The target is 4a-hydroxytetrahydrobiopterin dehydratase from Gammaproteobacteria.

Target sequence: MSENNNGDDICSETEIDKYLEKHLTYWVNEGFSICRKYKTSGWQSTLMAVNAVAYLAETCWHHPDLEISYDLVSVRFTNHDAGGVTKKDLEMATRVDQLLSWTPGGDHDSVLVDPPNNIIINR

Starting nanobody, numbered sequentially along the chain: EVQLVESGGGLVQPGGSLRLSCAASGSISDILNMAWYRQAPGKGRELVAGINDYGYIRYADSVKGRFTISRDNAKNTLYLQMNSLRPEDTAVYYCAFLARLRGSSVRDTYWGQGTLVTVSS

A model of the two together, with the target as the first chain:
């Protein structure tokens, strides 16, 4: 089966589930979309996460649906024109996860340190 | 609170038909997706068919041409017409709505309790 180079083709349920299991373990397959809800330390952390995701989405020209409350950011990717989840959605979700999940304390090679108080994203 | 109630399951012979329905009660708004999932004993839950708020419809390959998903917008009710049933279709069938409760800023998936479909001689 030939691989399509266009990132706008709908991924099969098997492709999506396999990708999430391997790369995006906190993300949920919702049928027509994928989503992760990031718990934060409060309103300032929520707004910081939102702005970080917004910057990434604009840079990559592929935007999520965002929903927020005081300490929660819901990030949902779908391709509305294609009617489902595409490879672009999977890649954007991976980049959001890498952006929001990295901490200095989790990187043994880093000379940077975790903040003195609460973390921004709670796992 | 939201409550999803499935009905229409039962015992049927191979080649037979069943029609499942799922009605939502409670303060639901902004439904994005409605879908049927099934879970056979010892297996994971799998998507059977879904319909989103844009009208896109998806079917699992194993049911294409035999099952038809539909909705009644006036009654917030989801249907699954199952024709040409096979023993491998035996499972507990669940409906799921991706929706917002009134007053909530985020959507979540709400699940029914399931209805058993058994296809056997």
């Amino acid at each position: 089966m030939s691989e399509n180079n266009n990132g706008d083709d709908i991924c099969s349920e098997t492709e999506i589930d396999k990708y999430l299991e391997k790369h995006l373990t906190y993300w949920v397959n919702e049928g027509f979309s994928i989503c992760r809800k990031y718990k934060t330390s409060g309103w300032q952390s929520t707004l910081m996460a939102v702005n970080a995701v917004a910057y990434l989405a604009e840079t990559c020209w592929h935007h999520p649906d965002l929903e927020i409350s005081y300490d929660l950011v819901s990030v949902r990717f779908t391709n509305h024109d294609a009617g489902g989840v595409t490879k672009k959605d999977l890649e954007m979700a991976t980049r959001v996860d890498q952006l929001l999940s990295w901490t200095p304390g989790g990187d043994h090679d880093s000379v940077l340190v975790d903040p003195p108080n609460n973390i921004i994203i709670n796992r | 609170e939201v409550q999803l109630v499935e009905s229409g399951g039962g015992l049927v012979q191979p080649g037979g038909s069943l029609r499942l329905s799922c009605a939502a009660s409670g303060s639901i708004s902004d439904i994005l997706n409605m879908a049927w999932y099934r879970q056979a004993p010892g297996k994971g839950r799998e998507l059977v068919a879904g319909i989103n708020d844009y009208g896109y419809i998806r079917y699992a390959d194993s049911v294409k041409g035999r099952f038809t998903i539909s909705r009644d917008n006036a009654k917030n009710t989801l249907y699954l017409q199952m024709n040409s049933l096979r023993p491998e279709d035996t499972a507990v069938y669940y409906c799921a709505f991706l929706a917002r409760l009134r007053g909530s800023s985020v959507r979540d998936t709400y699940w029914g309790q399931g209805t058993l479909v058994t296809v056997s001689s």

All structures and binding outcomes here are computed, and none comes from an experiment.

## Candidate 1

What does glycine in place of Asp108 do to the starting nanobody, the first parent?

Prediction: The mutation is computed to be unfavorable. Asp108, in CDR3, forms a salt bridge with the target's Lys37, whereas glycine has no charge to offer and only grazes the lysine.

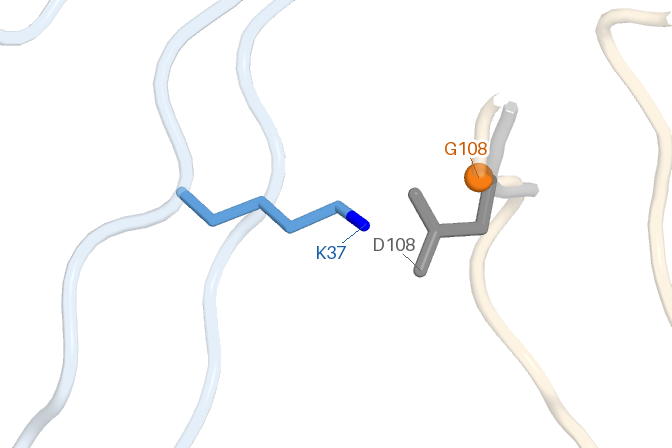
Glycine (orange) in place of Asp108 (gray), with target Lys37 (blue). Dashes in these pictures mark polar contacts in a single prediction; the text follows the consensus of the predictions, so the two can differ.

## Candidate 2

How does the binder fare with phenylalanine in place of Leu32 and valine in place of Thr109?

Prediction: It is far inferior by the score. In CDR1, position 32 loses a faint contact with target Arg76, against which the binder's Arg107 now rests. In CDR3, position 109 still brushes target Glu30. These small shifts neither explain the loss nor single out a mutation.

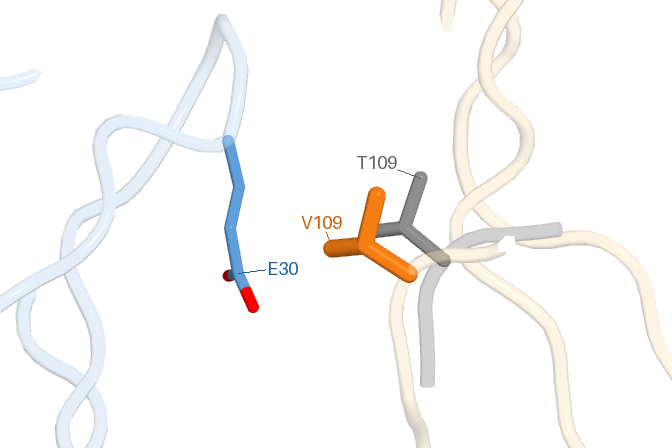
Valine in place of Thr109, with target Glu30.

## Candidate 3

What follows from arginine in place of Tyr54, in CDR2?

Prediction: It is expected to help, and this candidate becomes the parent. Tyrosine simply lies against the target's His80. Arginine keeps that contact, hydrogen-bonds to the His80 backbone and forms a salt bridge with neighboring Asp81, so its reach and positive charge appear to suit this loop.

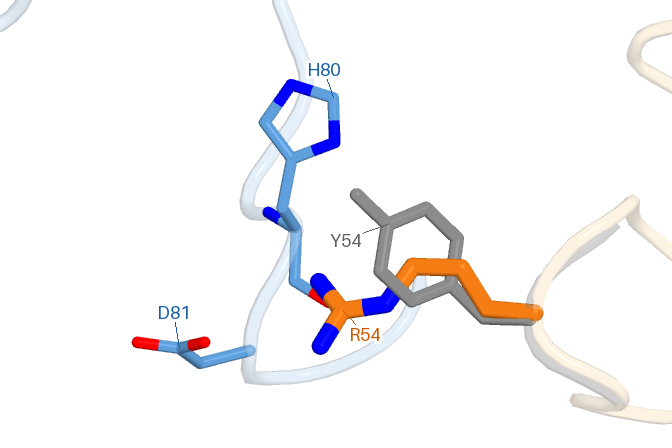
Arginine in place of Tyr54, with target His80 and Asp81.

## Candidate 4

How does phenylalanine in place of Arg58, also in CDR2, compare with the parent?

Prediction: It is computed to be strongly unfavorable. Arg58 makes a salt bridge with target Glu13, donates a hydrogen bond to the Gly31 backbone and leans on Phe32. The ring touches Glu13 and Phe32 but can make neither polar bond. The binder's Asn33 and Leu47 also lose contact with target Phe32 and Glu13, respectively, and Arg54 loses its salt bridge.

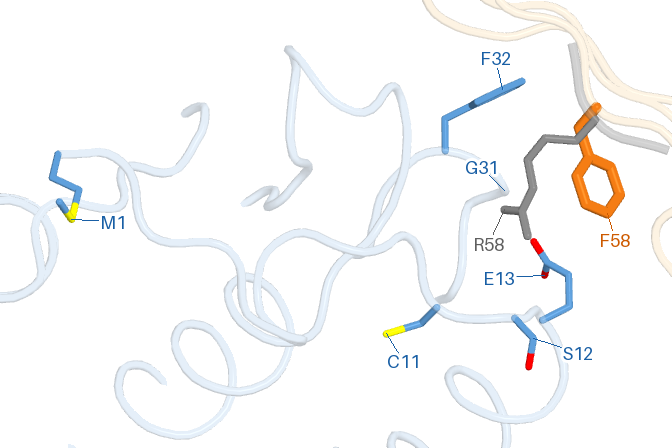
Phenylalanine in place of Arg58, with target Glu13, Gly31 and Phe32.

## Candidate 5

What about asparagine in place of Arg58?

Prediction: The candidate is inferior by the score. Asparagine preserves the contacts with target Gly31 and Phe32, but offers Glu13 only a neutral hydrogen bond, and the binder's Arg54 loses its salt bridge to target Asp81. Polarity alone seems a poor substitute for length and charge.

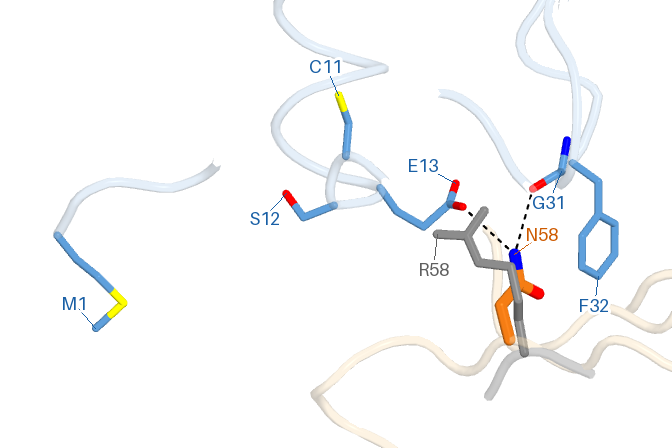
Asparagine in place of Arg58, with target Glu13, Gly31 and Phe32.

## Candidate 6

What is the effect of phenylalanine in place of Gly50, in CDR2?

Prediction: It is expected to hurt badly. Glycine sits just within reach of target Phe32, and the mutant cannot be placed reliably on the target. A bulky ring probably crowds the space that Phe32 needs.

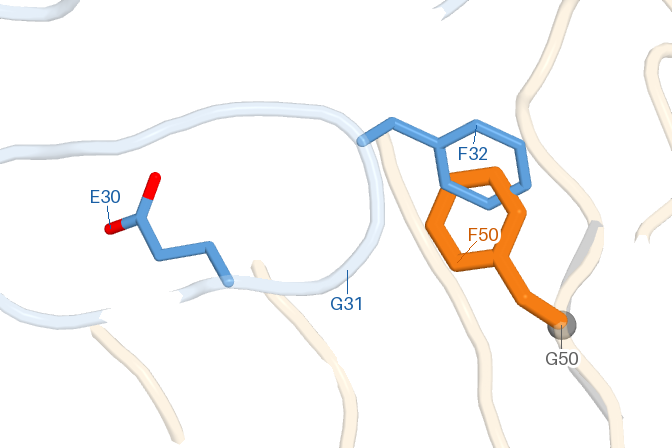
Phenylalanine in place of Gly50, overlaid on the parent's pose, with target Glu30, Gly31 and Phe32.

## Candidate 7

What happens with lysine in place of Ile51 and tryptophan in place of Ser105?

Prediction: The pair is computed to be unfavorable. Position 51, in CDR2, skims target Phe32 either way. In CDR3, serine's hydrogen bond to the backbone of target Ile68 gives way to tryptophan lying against Ser69. Losing that bond is a plausible cause, though the lysine may contribute.

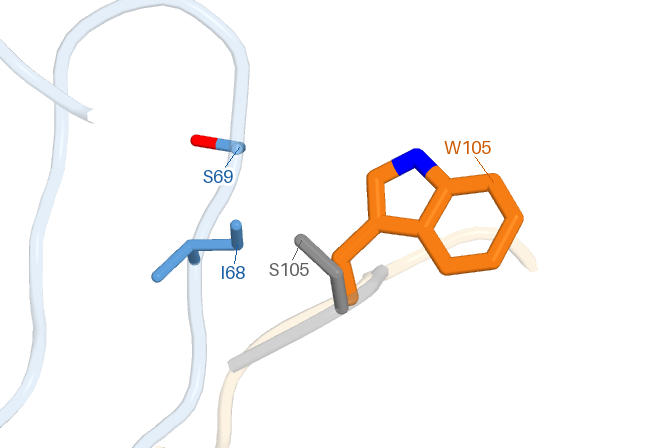
Tryptophan in place of Ser105, with target Ile68 and Ser69.

## Candidate 8

How do leucine in place of Arg58 and arginine in place of Ser105 perform together?

Prediction: By the score, they are far inferior to the parent. No dependable complex emerges, so the new contacts are unknown. Both original residues hydrogen-bond to the target backbone, and leucine cannot pair with target Glu13, but the blame cannot be apportioned.

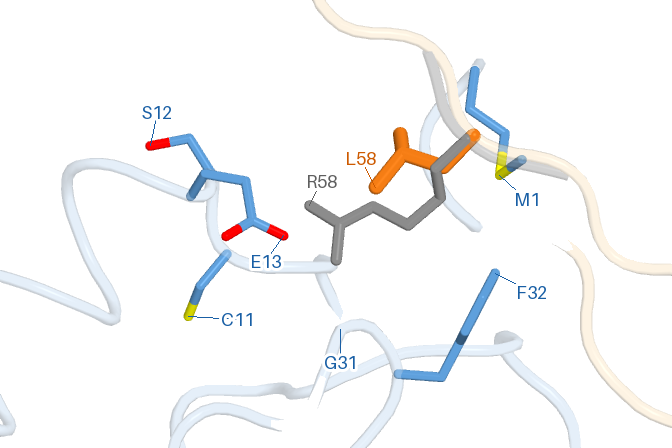
Leucine in place of Arg58, overlaid on the parent's pose, with target Glu13, Gly31 and Phe32.

## Candidate 9

What comes of leucine in place of Tyr56 and histidine in place of Arg58?

Prediction: These CDR2 mutations are expected to hurt greatly, and the binder's placement becomes uncertain. Tyr56 lies against target Phe32, Ala82 and Gly83 and hydrogen-bonds to the Asp81 backbone. Leucine lacks its ring and hydroxyl, while histidine is shorter than arginine and mostly uncharged. Either change could be responsible.

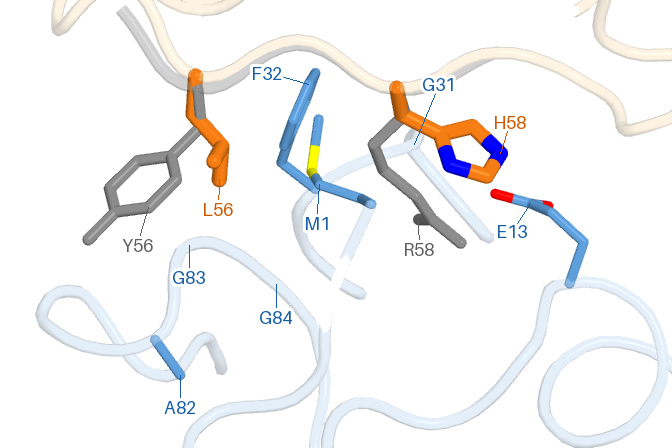
Leucine in place of Tyr56 and histidine in place of Arg58, overlaid on the parent's pose, with target Glu13, Phe32, Ala82 and Gly83.

## Candidate 10

What happens with lysine in place of Arg58 and isoleucine in place of Val106?

Prediction: The candidate is superior by the score, and both mutations join Arg54 in the parent. Lysine retains the salt bridge to target Glu13 and the contacts with Gly31 and Phe32. In CDR3, isoleucine keeps valine's contacts with target Lys37, Glu67 and Leu72 and also reaches Ile68. Fuller packing may explain the gain, but neither mutation is tested alone.

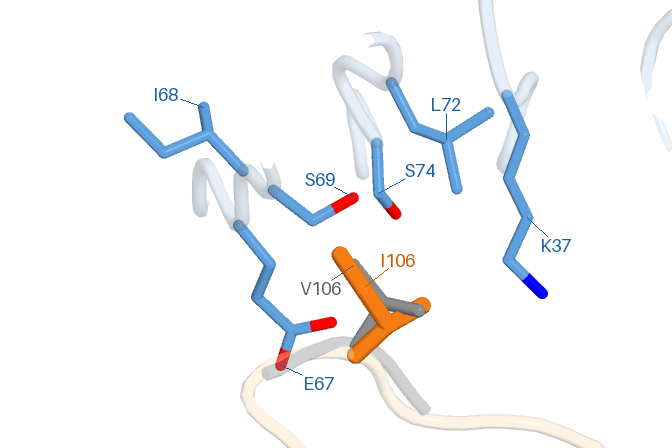
Isoleucine in place of Val106, with target Lys37, Glu67, Ile68 and Leu72.

## Candidate 11

What does leucine in place of Arg107 do in CDR3?

Prediction: It is computed to be roughly neutral. The backbone hydrogen bonds to target Lys37 and Glu67 persist. Leucine gives up a salt bridge with Glu67, but rests against target Arg76, where arginine brings two positive charges together. The loss and the relief may cancel.

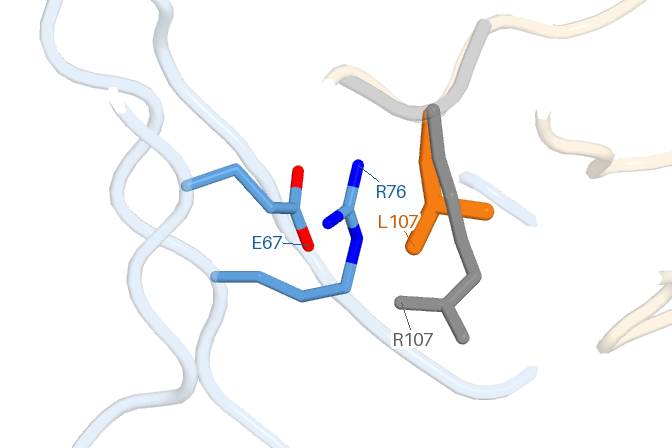
Leucine in place of Arg107, with target Glu67 and Arg76.

## Candidate 12

How does isoleucine in place of Gly50 fare?

Prediction: It is computed to be highly unfavorable. Isoleucine makes fuller contact with target Phe32, but the binder's Leu47 parts from target Glu13 and Arg54 loses its salt bridge. As with phenylalanine, bulk here seems to keep the surrounding interface from closing.

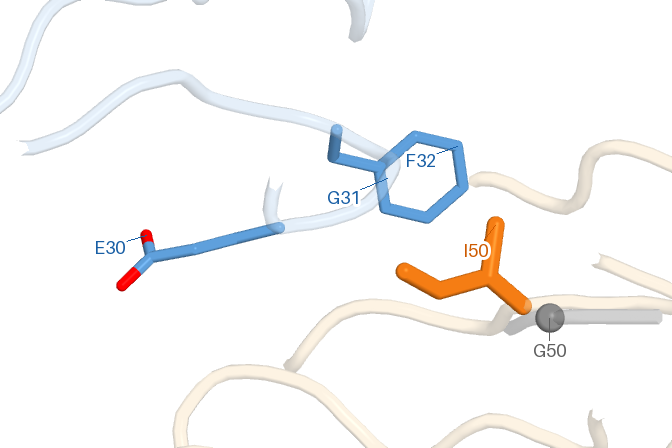
Isoleucine in place of Gly50, with target Glu30, Gly31 and Phe32.

## Candidate 13

What results from methionine in place of Ile51?

Prediction: By the score, it is about level with the parent, which is retained. Both hydrophobic side chains only graze target Phe32, so the swap alters little at the interface.

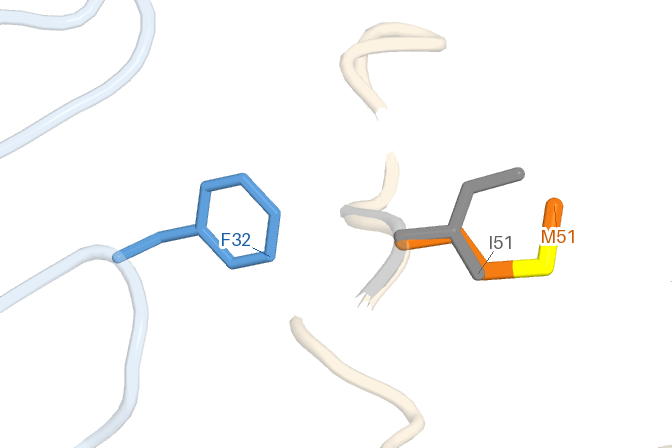
Methionine in place of Ile51, with target Phe32.

## Candidate 14

What about tyrosine in place of Arg107?

Prediction: The mutation is computed to be favorable and is carried forward. Tyrosine keeps the backbone hydrogen bonds to target Lys37 and Glu67 and still lies against Glu67. The like-charge encounter with target Arg76 disappears, as do the salt bridges from binder positions 107 and 100 to Glu67. Less repulsion may help, but leucine offers that too, so the contacts leave tyrosine's advantage unexplained.

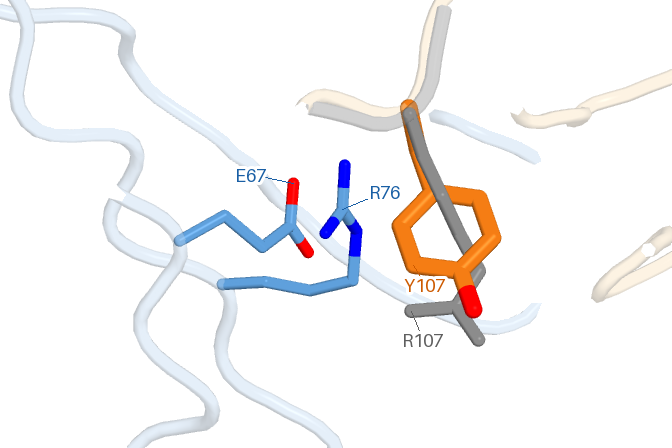
Tyrosine in place of Arg107, with target Glu67 and Arg76.

## Candidate 15

What is the effect of tyrosine in place of Asp30, in CDR1?

Prediction: It is expected to make little difference, and the parent keeps aspartate. Neither residue holds a lasting contact with the target, which probably explains the tolerance.

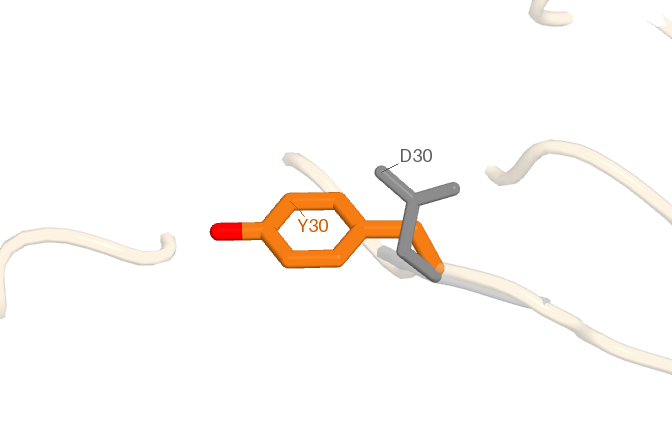
Tyrosine in place of Asp30, with no target residue near enough to draw.

## Candidate 16

What if tyrosine in place of Asp30 comes with leucine in place of Thr109?

Prediction: The pair is about even with the parent by the score and is not kept. Position 30 stays clear of the target. Leucine gains a glancing contact with target Val28 where threonine has no steady partner, while the binder's Leu32 stops resting on target Arg76.

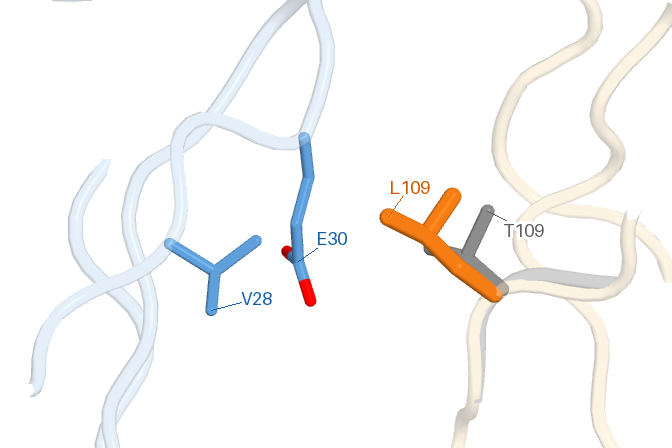
Leucine in place of Thr109, with target Val28 and Glu30.

## Candidate 17

How does aspartate in place of Gly55, in CDR2, compare?

Prediction: It is computed to be essentially neutral, leaving the parent unchanged. Although its neighbors Arg54 and Tyr56 engage the target, position 55 makes no persistent contact with or without the added charge.

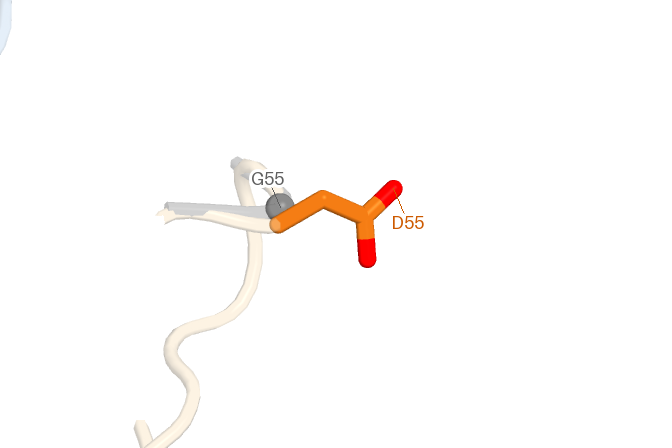
Aspartate in place of Gly55, with no target residue near enough to draw.

## Candidate 18

What follows from tyrosine in place of Asn52, in CDR2?

Prediction: It is expected to hurt severely. Asparagine fits against target Phe32, whereas the tyrosine variant yields no trustworthy arrangement of the complex. The larger side chain probably lacks room.

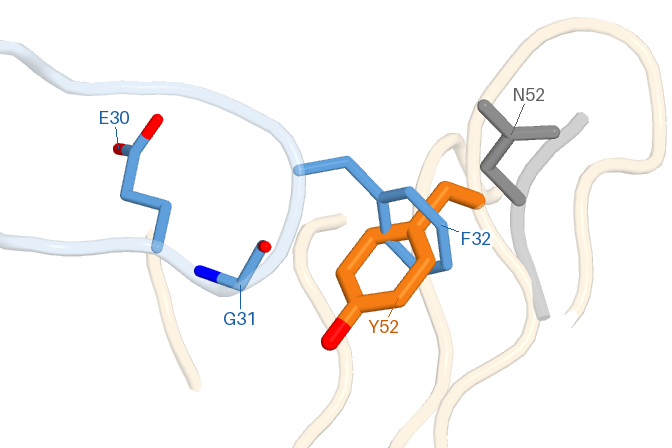
Tyrosine in place of Asn52, overlaid on the parent's pose, with target Glu30, Gly31 and Phe32.

## What the predictions favor

The best design is candidate 14, which carries Arg54, Lys58, Ile106 and Tyr107. It is far superior to the starting nanobody by the score, and its interface is modelled with confidence.

Final sequence: EVQLVESGGGLVQPGGSLRLSCAASGSISDILNMAWYRQAPGKGRELVAGINDRGYIKYADSVKGRFTISRDNAKNTLYLQMNSLRPEDTAVYYCAFLARLRGSSIYDTYWGQGTLVTVSS

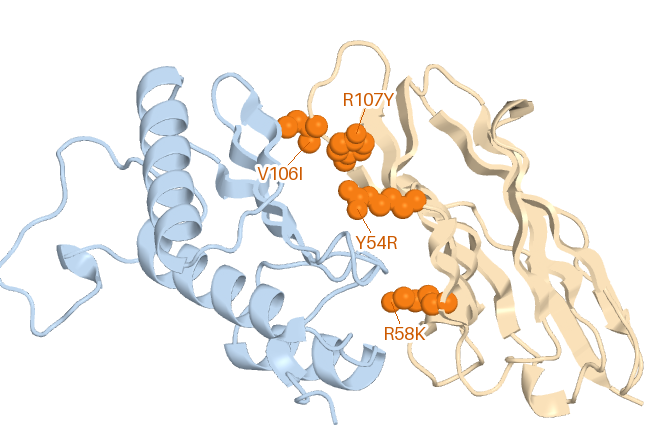
The final complex, with the target pale blue, the binder pale orange and the side chains that differ from the start as orange spheres.

In CDR2, the predictions favor long, positive side chains at position 58, facing target Glu13, and at position 54, facing target His80 and Asp81. Tyr56 lies along the same target loop as Arg54. Beside target Phe32, they favor keeping the small Gly50 and Asn52.

In CDR3, the favored design meets the target's strands with a hydrogen-bonding serine at 105, a branched hydrophobic residue at 106, a tyrosine at 107 that bonds through its backbone, and an aspartate at 108 paired with target Lys37.

Binder positions 30 and 55 tolerate the mutations tried without gaining from them. The predictions argue against the pairing of phenylalanine at 32 with valine at 109, against losing the charge at 58 or 108, and against adding bulk at 50 or 52.